Minibinder variants against a Rhodococcus trifolii UPF0336 protein

Target, the UPF0336 protein from Rhodococcus trifolii: MHSLVGEHFRMPDFYEVGREKIREFATAVQDAHPAHHTEAGAAELGHDTIIASPTFVSVLGGIALENLFEHVIGDYDPGSLLQIDQGFKIHNQIRVGDRLTSDLYLESFRQLAGSDIIVVKNDITDQNGRPMVTTRTTFMAQTGATIDPALTKVVDDVMARASKSRTRTP

Starting binder: SFGGMTEEEMIEEVKRQARRFFASGNPNEEKLMIIAFQLLFFIFGTKDPKNVKELIELAQRLMA

In silico complex, binder last:
């Protein structure tokens, strides 16, 4: 635990922010602000394209969550993690046509009194390397303990349902 | 985009969005999955235990 600090997983492909995906997201979350639906509405806020709702970063969150558990903290059960700190920094507004990439880092790892203290950073950047969103999450894990069985079940249920809604071409 | 929403304001907006989804009676699977991933993202994104508990409860209701 070693020499894993600095472990890094870069999303292998970019996510292109589509005009209709922004509108679908805004509709789904019932965000009626015109800036998320029409170019004219975005122009009122000084943007030349439709801009994403504030919570749109969660669209990448599903991919990041899967990658986090697979490549960065995969030895931990989600229910054994206690989130003890979280920060978001919005560097730039996500807009139609942005090509977004996620880079996950095990930023720090420390053991304290039988618990693991883990900081994971997610850097979301556009096609030019411009920072879009940075998140840092600090987890505390205790060996052999399920901290929140409800959390484990929710994660499992969401992932299982997402798998069913994806169509596989034979 | 709201020009500088704080983390806490984003969490409260996420809760409102989930509650509006329940109230709308709009069970479209695509919309449901958008709300579900949003809740999950912010469950791991907030440090306030009250917010974590509340977001988990909303997600449980959504998956029921």
């Amino acid at each position: 635990m070693h020499s894993l600090v600095g472990e890094h997983f870069r999303m292998p492909d970019f996510y292109e922010v589509g005009r209709e995906k922004i509108r679908e997201f805004a509709t789904a979350v019932q965000d009626a602000h015109p800036a998320h639906h029409t170019e004219a509405g975005a122009a009122e806020l000084g943007h030349d394209t439709i801009i994403a709702s504030p919570t749109f970063v969660s669209v990448l969150g599903g991919i990041a969550l899967e990658n986090l558990f697979e490549h960065v903290i995969g030895d931990y059960d989600p229910g054994s993690l206690l989130q003890i700190d979280q920060g978001f920094k919005i560097h730039n507004q996500i807009r139609v046509g942005d090509r977004l990439t996620s880079d996950l880092y095990l930023e720090s790892f420390r053991q304290l009194a039988g618990s693991d203290i883990i900081v994971v950073k997610n850097d979301i950047t556009d096609q030019n390397g411009r920072p879009m969103v940075t998140t840092r999450t600090t987890f505390m894990a205790q060996t052999g303990a399920t901290i929140d069985p409800a959390l484990t079940k929710v994660v499992d249920d969401v992932m299982a349902r997402a798998s069913k809604s994806r169509t596989r071409t034979p | 985009s709201f020009g500088g929403m704080t983390e806490e304001e984003m969490i409260e907006e996420v809760k409102r969005q989930a509650r509006r989804f329940f109230a709308s009676g709009n069970p479209n699977e695509e919309k449901l999955m958008i709300i579900a991933f949003q809740l999950l993202f912010f469950i791991f994104g907030t440090k306030d235990p009250k917010n974590v508990k509340e977001l988990i409860e909303l997600a449980q209701r959504l998956m029921a």

All structures and binding effects described here are computed, and none is measured.

1. The first variant introduces M10L/R20A/Q38E into the binder. M10 grazes target P54 and T55, R20 hydrogen-bonds to the backbone of target V29 and Q30, and Q38 hydrogen-bonds to target T55 beside S58. The combination is predicted to be deleterious, so the starting binder remains the working design. No reliable binding mode emerges to show which mutation is responsible.

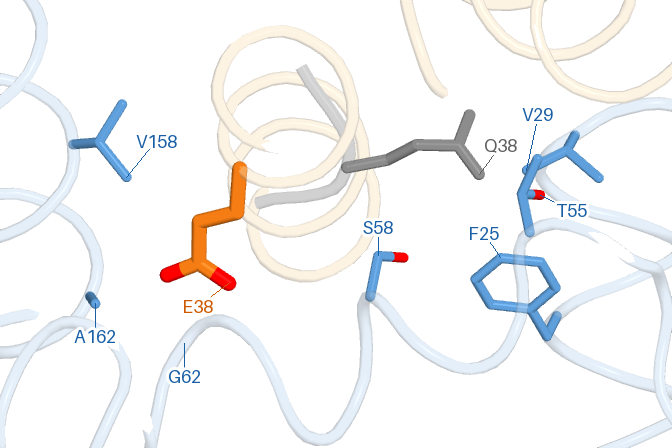
Q38E overlaid on the starting pose, with the old side chain gray, the new one orange and target residues, including T55 and S58, blue. Throughout, dashed lines are the polar contacts of just the one model drawn; the text follows the consensus of the predictions, so the two can differ.

2. E30K/Q38E reverses a binder charge lying near the like charge of target E24 and acidifies the partner of target T55. This pair is predicted to be deleterious. Its placement is uncertain, and any relief of charge repulsion brings no net gain.

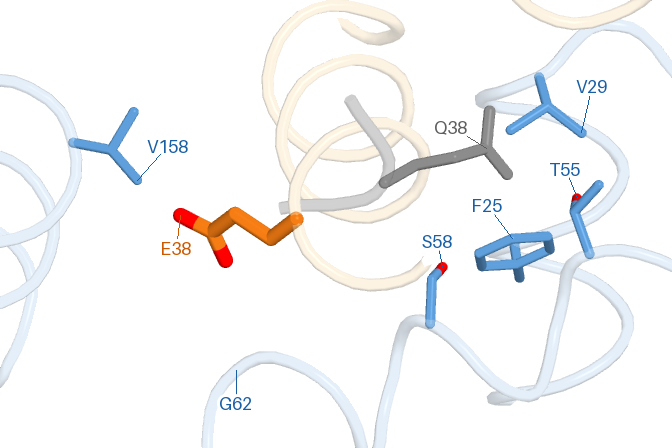
Q38E on the starting pose, near target F25, T55 and S58.

3. In Q38I/F44L/L62R, the binder gives up Q38 at target T55, L62 at the fringe of target R161, and F44, whose ring rests among target L65, F69, F139, L151 and V155. The prediction is strongly deleterious. No dependable pose results, though a lost hydrogen bond and an underfilled hydrophobic patch are plausible causes.

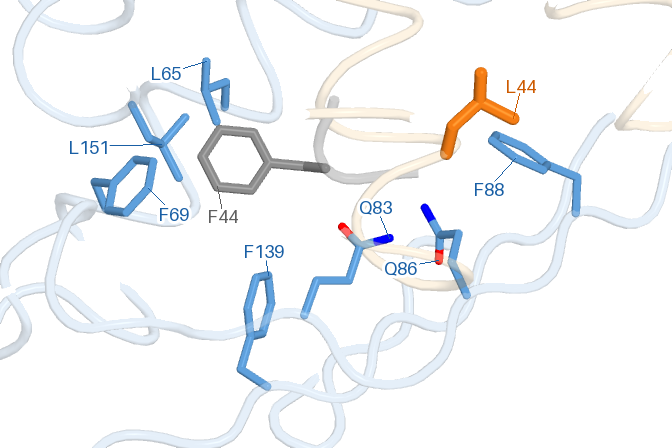
F44L on the starting pose, among target L65, F69, F139 and L151.

4. M5F/I43K alters a loop methionine lying against target P54 and a helix 2 isoleucine that skims target Q83 and L151. Together the mutations are predicted to be strongly deleterious. The binder cannot be placed reliably; crowding at the proline or a charge beside the leucine might contribute.

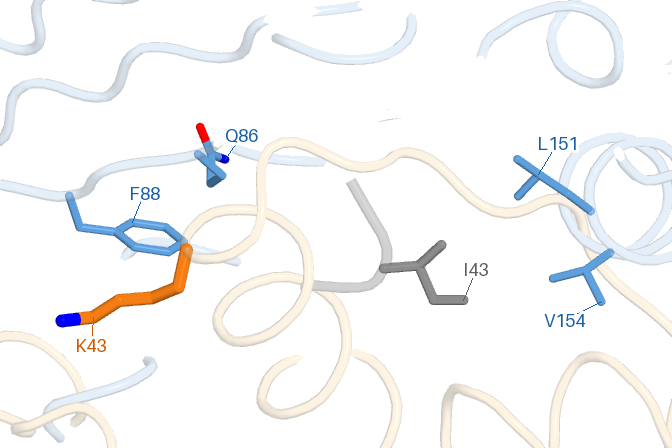
I43K on the starting pose, with target Q86, F88, L151 and V154.

5. F2W/T46V changes two loop residues: F2 leans on target P54, and the T46 backbone hydrogen-bonds to target Q83. A strongly deleterious effect is predicted. With no trustworthy pose, a poor fit for the larger tryptophan is only a guess.

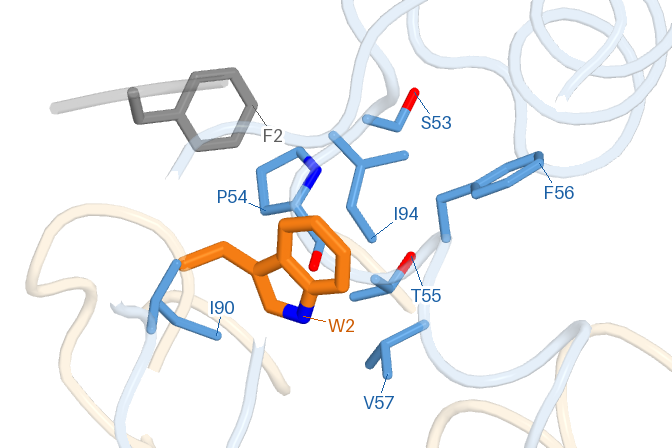
F2W on the starting pose, near target P54, T55 and I90.

6. R20V/Q38R replaces the side chains that hydrogen-bond to the target's V29 and Q30 backbone and to its T55. The variant is predicted to be deleterious. Its contacts are unresolved, but valine cannot supply arginine's hydrogen bonds, and arginine may be too long for position 38.

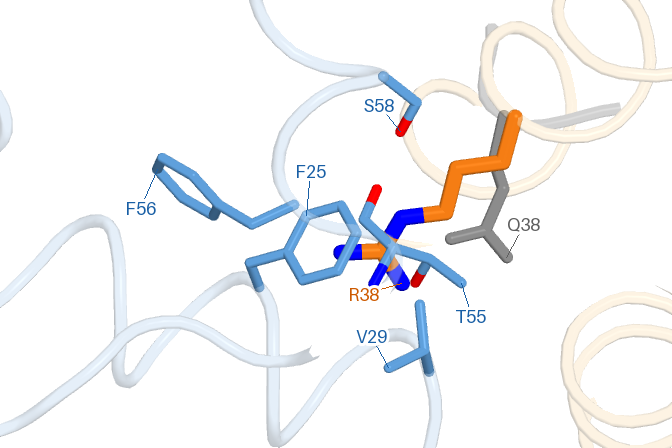
Q38R on the starting pose, near target T55, F56 and S58.

7. E7D/F44D/G45A shortens the glutamate against target F88, replaces the ring beside target L65 and F69, and adds a methyl where the binder backbone bonds to target Q83. The predicted effect is deleterious. No clear pose emerges, although burying aspartate in a hydrophobic patch is a likely cost.

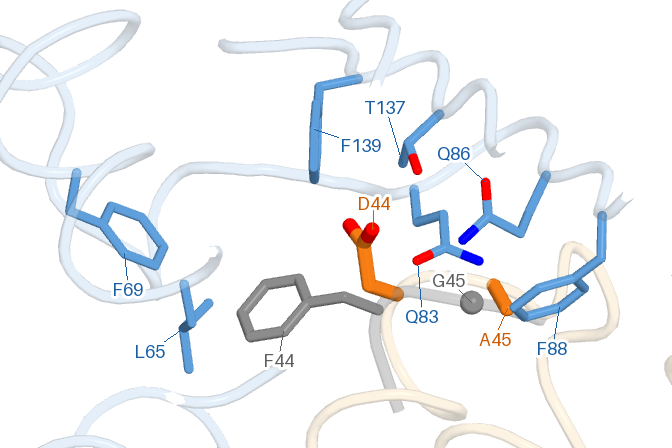
F44D and G45A on the starting pose, with target L65, F69, Q83 and F88.

8. E7D/Q38R pairs two earlier mutations, at the residues touching target F88 and T55 respectively. It is predicted to be deleterious. Without a dependable model of the complex, the effects of the shorter acid and the longer base stay unexplained.

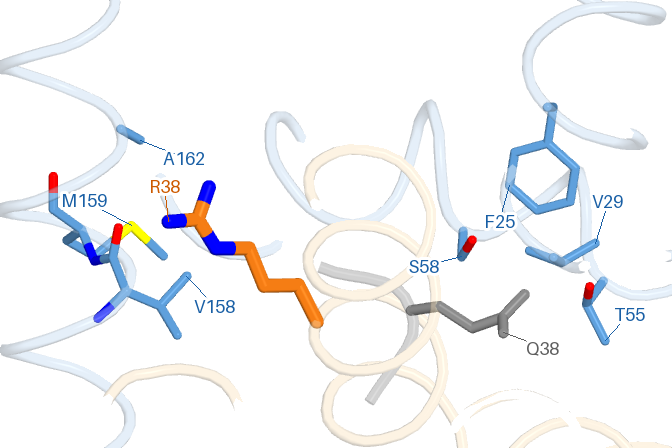
Q38R on the starting pose, with target V29, T55 and S58.

9. E30Q/L32I/M63F involves the acid near target E24, a leucine against target R161, and a helix 3 methionine spanning target D157, V158 and R161. This set is predicted to be strongly deleterious. The binding mode is uncertain; a rigid ring may fit less well than flexible methionine.

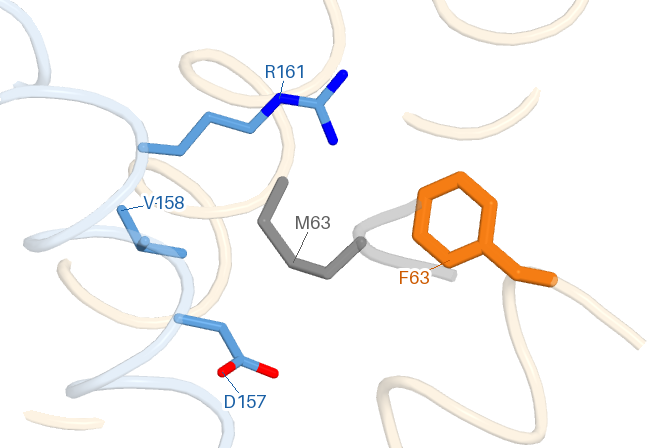
M63F on the starting pose, beside target D157, V158 and R161.

10. In Q17K/E29N, the outgoing glutamine touches target V29 and the outgoing glutamate forms a salt bridge with target R161. The prediction is deleterious. No pose is well supported, but neutral asparagine cannot keep the salt bridge, which may matter.

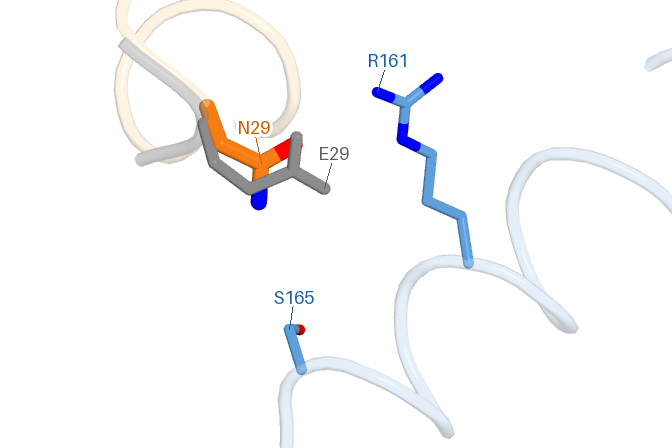
E29N on the starting pose, near target R161 and S165.

11. E7N/R20H changes both ends of helix 1, where E7 meets target F88 and R20 bonds to the backbone of target V29 and Q30. The pair is predicted to be strongly deleterious. Placement is again unreliable; histidine may lack the reach to make arginine's bonds.

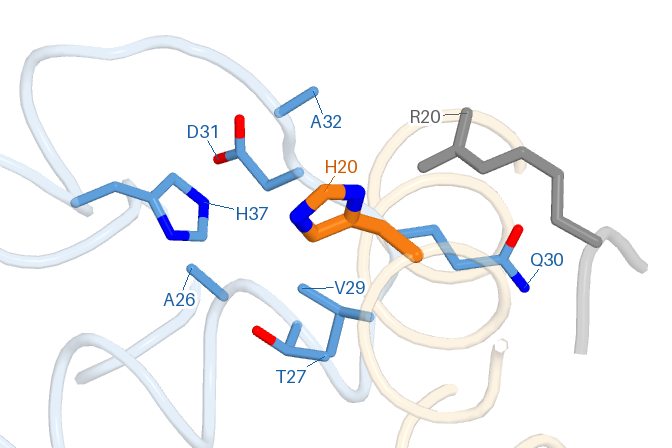
R20H on the starting pose, near target V29, Q30 and D31.

12. K31H/G45A alters helix 2, where K31 rests on target A28 and the G45 backbone bonds to target Q83. The variant is predicted to be beneficial and becomes the working design. H31 contacts target E24, T27 and A28, and A45 meets target F88. Binder M10 gains target F88 and I90, while binder F41 leaves target F88. Broader packing at both ends of the helix probably helps, though neither mutation is tested alone.

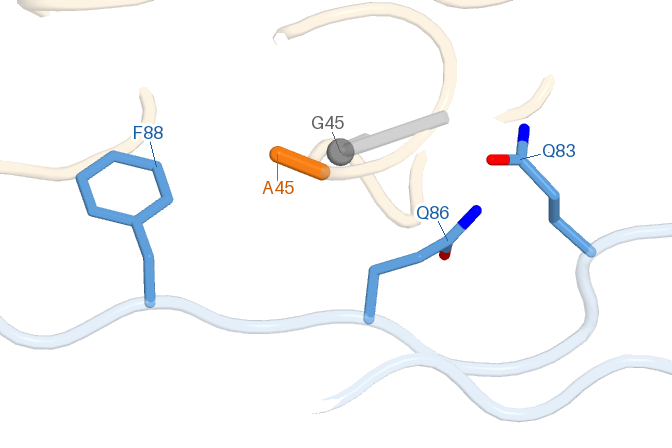
G45A with target Q83, Q86 and F88.

13. Q17V/L32M swaps the residues lying against target V29 and R161. Relative to the new working design, it is predicted to be deleterious. Both replacements keep those partners, but binder F2 and M10 lose target I90, and binder I34 loses target E24. The cost may therefore be indirect.

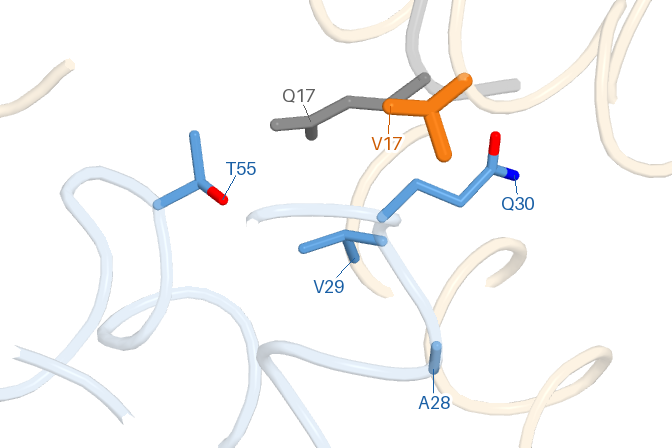
Q17V beside target A28, V29 and Q30.

14. G3Y/Q17H replaces a loop glycine that has no persistent target contact and the glutamine on target V29. A beneficial effect is predicted, and both mutations join the working design. Y3 finds no lasting partner, H17 stays on target V29, and A45 loses its contact with target F88. These contacts do not explain the gain.

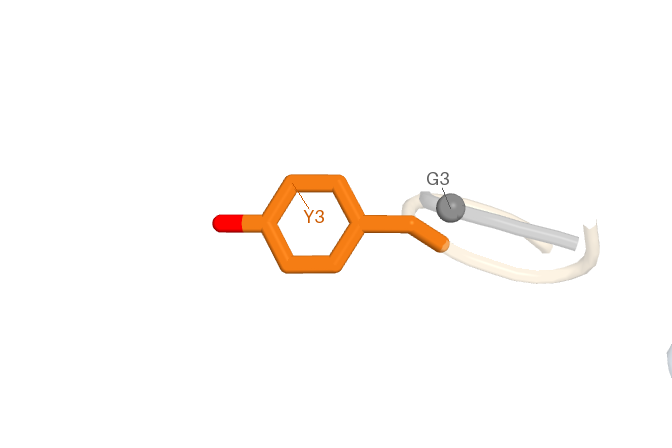
G3Y, with no target residue close enough to draw.

15. E7Q/R20A/R61K changes the residues against target F88 and Q30, plus a helix 3 arginine without a stable target partner. The result is predicted to be strongly deleterious. The binder shifts: Q7 bonds to the backbone of target Q86 and F88, and A20 still touches target Q30, but E29 loses its salt bridge to target R161 and H31 its hydrogen bond to target E24. Every variant lacking R20 fares worse, suggesting that its side chain helps hold the pose.

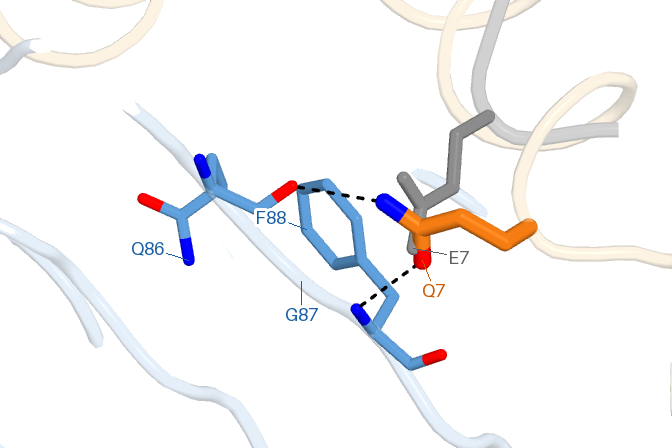
E7Q beside target Q86, G87 and F88.

16. F2Y/E7Q/Q38E modifies the ring touching target P54, I90 and Q93, the acid on target F88, and the amide bonded to target T55. The trio is predicted to be beneficial and is carried into the working design. Y2 contacts target H36, P54 and Q93, while Q7 and E38 retain their predecessors' partners. Binder V14 gains target T55 and binder F41 gains target Q86 and F88, although contacts with target G62 and L65 lapse. Similarly shaped replacements may let the interface settle more closely. E7Q and Q38E also occur in losing variants, so their value may depend on the surrounding sequence.

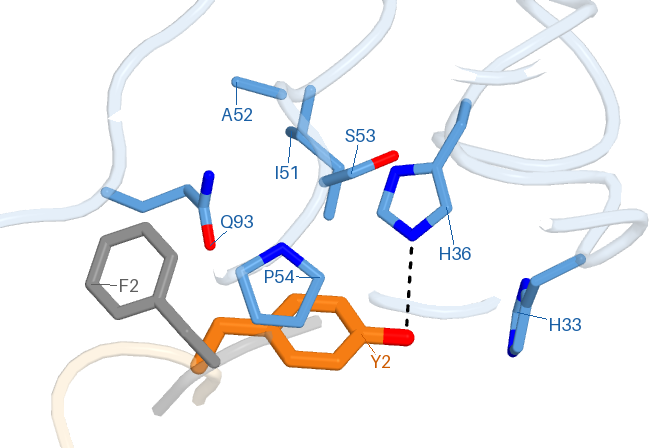
F2Y among target H33, H36, P54 and Q93.

17. In M10L/E13I/L32I, the original M10 touches target T55 and F88, E13 has no regular partner, and L32 lies against target R161. The variant is predicted to be neutral, leaving the working design unchanged. L10 meets target P54 and F88, and I13 reaches target P54 and T55, but I32 only brushes target R161 and R20 loses contacts with target Q30. Gains and losses seem to cancel.

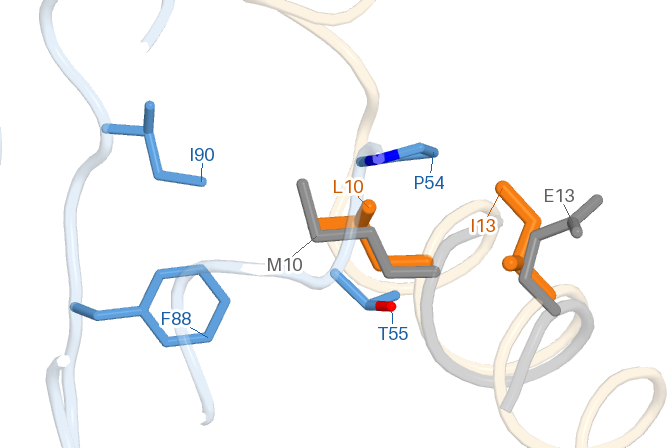
M10L and E13I with target P54, T55, F88 and I90.

18. L40V/F42L shrinks two helix 2 residues, one against target V155 and V158, the other against target T55 and F88. The change is predicted to be strongly deleterious. V40 touches target L65 and V158, while L42 makes no consistent contact. Binder F44 gains target L65 and F69 but loses target I84, D85 and its backbone bond to target Q86. The larger side chains probably help seat the helix against that strand.

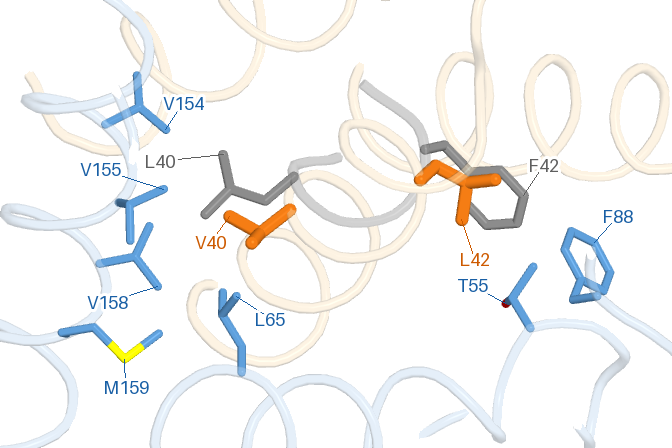
L40V and F42L with target T55, L65, F88, V155 and V158.

The best design overall is variant 16, carrying F2Y/G3Y/E7Q/Q17H/K31H/Q38E/G45A. Together these mutations are predicted to be strongly beneficial relative to the start, and the interface is modelled with confidence.

Final binder: SYYGMTQEEMIEEVKRHARRFFASGNPNEEHLMIIAFELLFFIFATKDPKNVKELIELAQRLMA

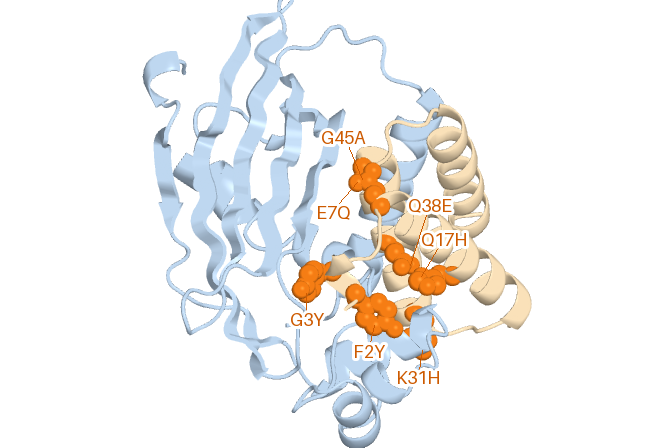
The final complex, with the target pale blue, the binder pale orange and side chains that differ from the start as orange spheres.

Against this target, the predictions favor a binder whose helix 2 presents large hydrophobic side chains. Binder F41, F42 and F44 cover the target strand from Q83 to F88 and the surface around target T55 and S58. Binder M33, F37 and L40, joined by I56 and M63 of helix 3, lie along the target helix from A150 to A162, while binder I34 and I35 cover target F25, A28 and V29.

Around that core, the favored design has arginine at 20 for the target Q30 backbone, an acid at 29 for target R161, and a glutamine-sized hydrogen-bonding residue at 38 for target T55. Histidines at 17 and 31, tyrosines at 2 and 3, glutamine at 7 and alanine at 45 are favored in combination, with no individual credit established.

The predictions disfavor variants that shrink binder L40, F42 or F44, replace R20, remove the charge of E29 or E30, or put arginine or isoleucine at 38. Variants with bulkier rings at 2, 5 or 63, or lysine at 43, also fare poorly. Each of these cautions is inferred from mutations made together.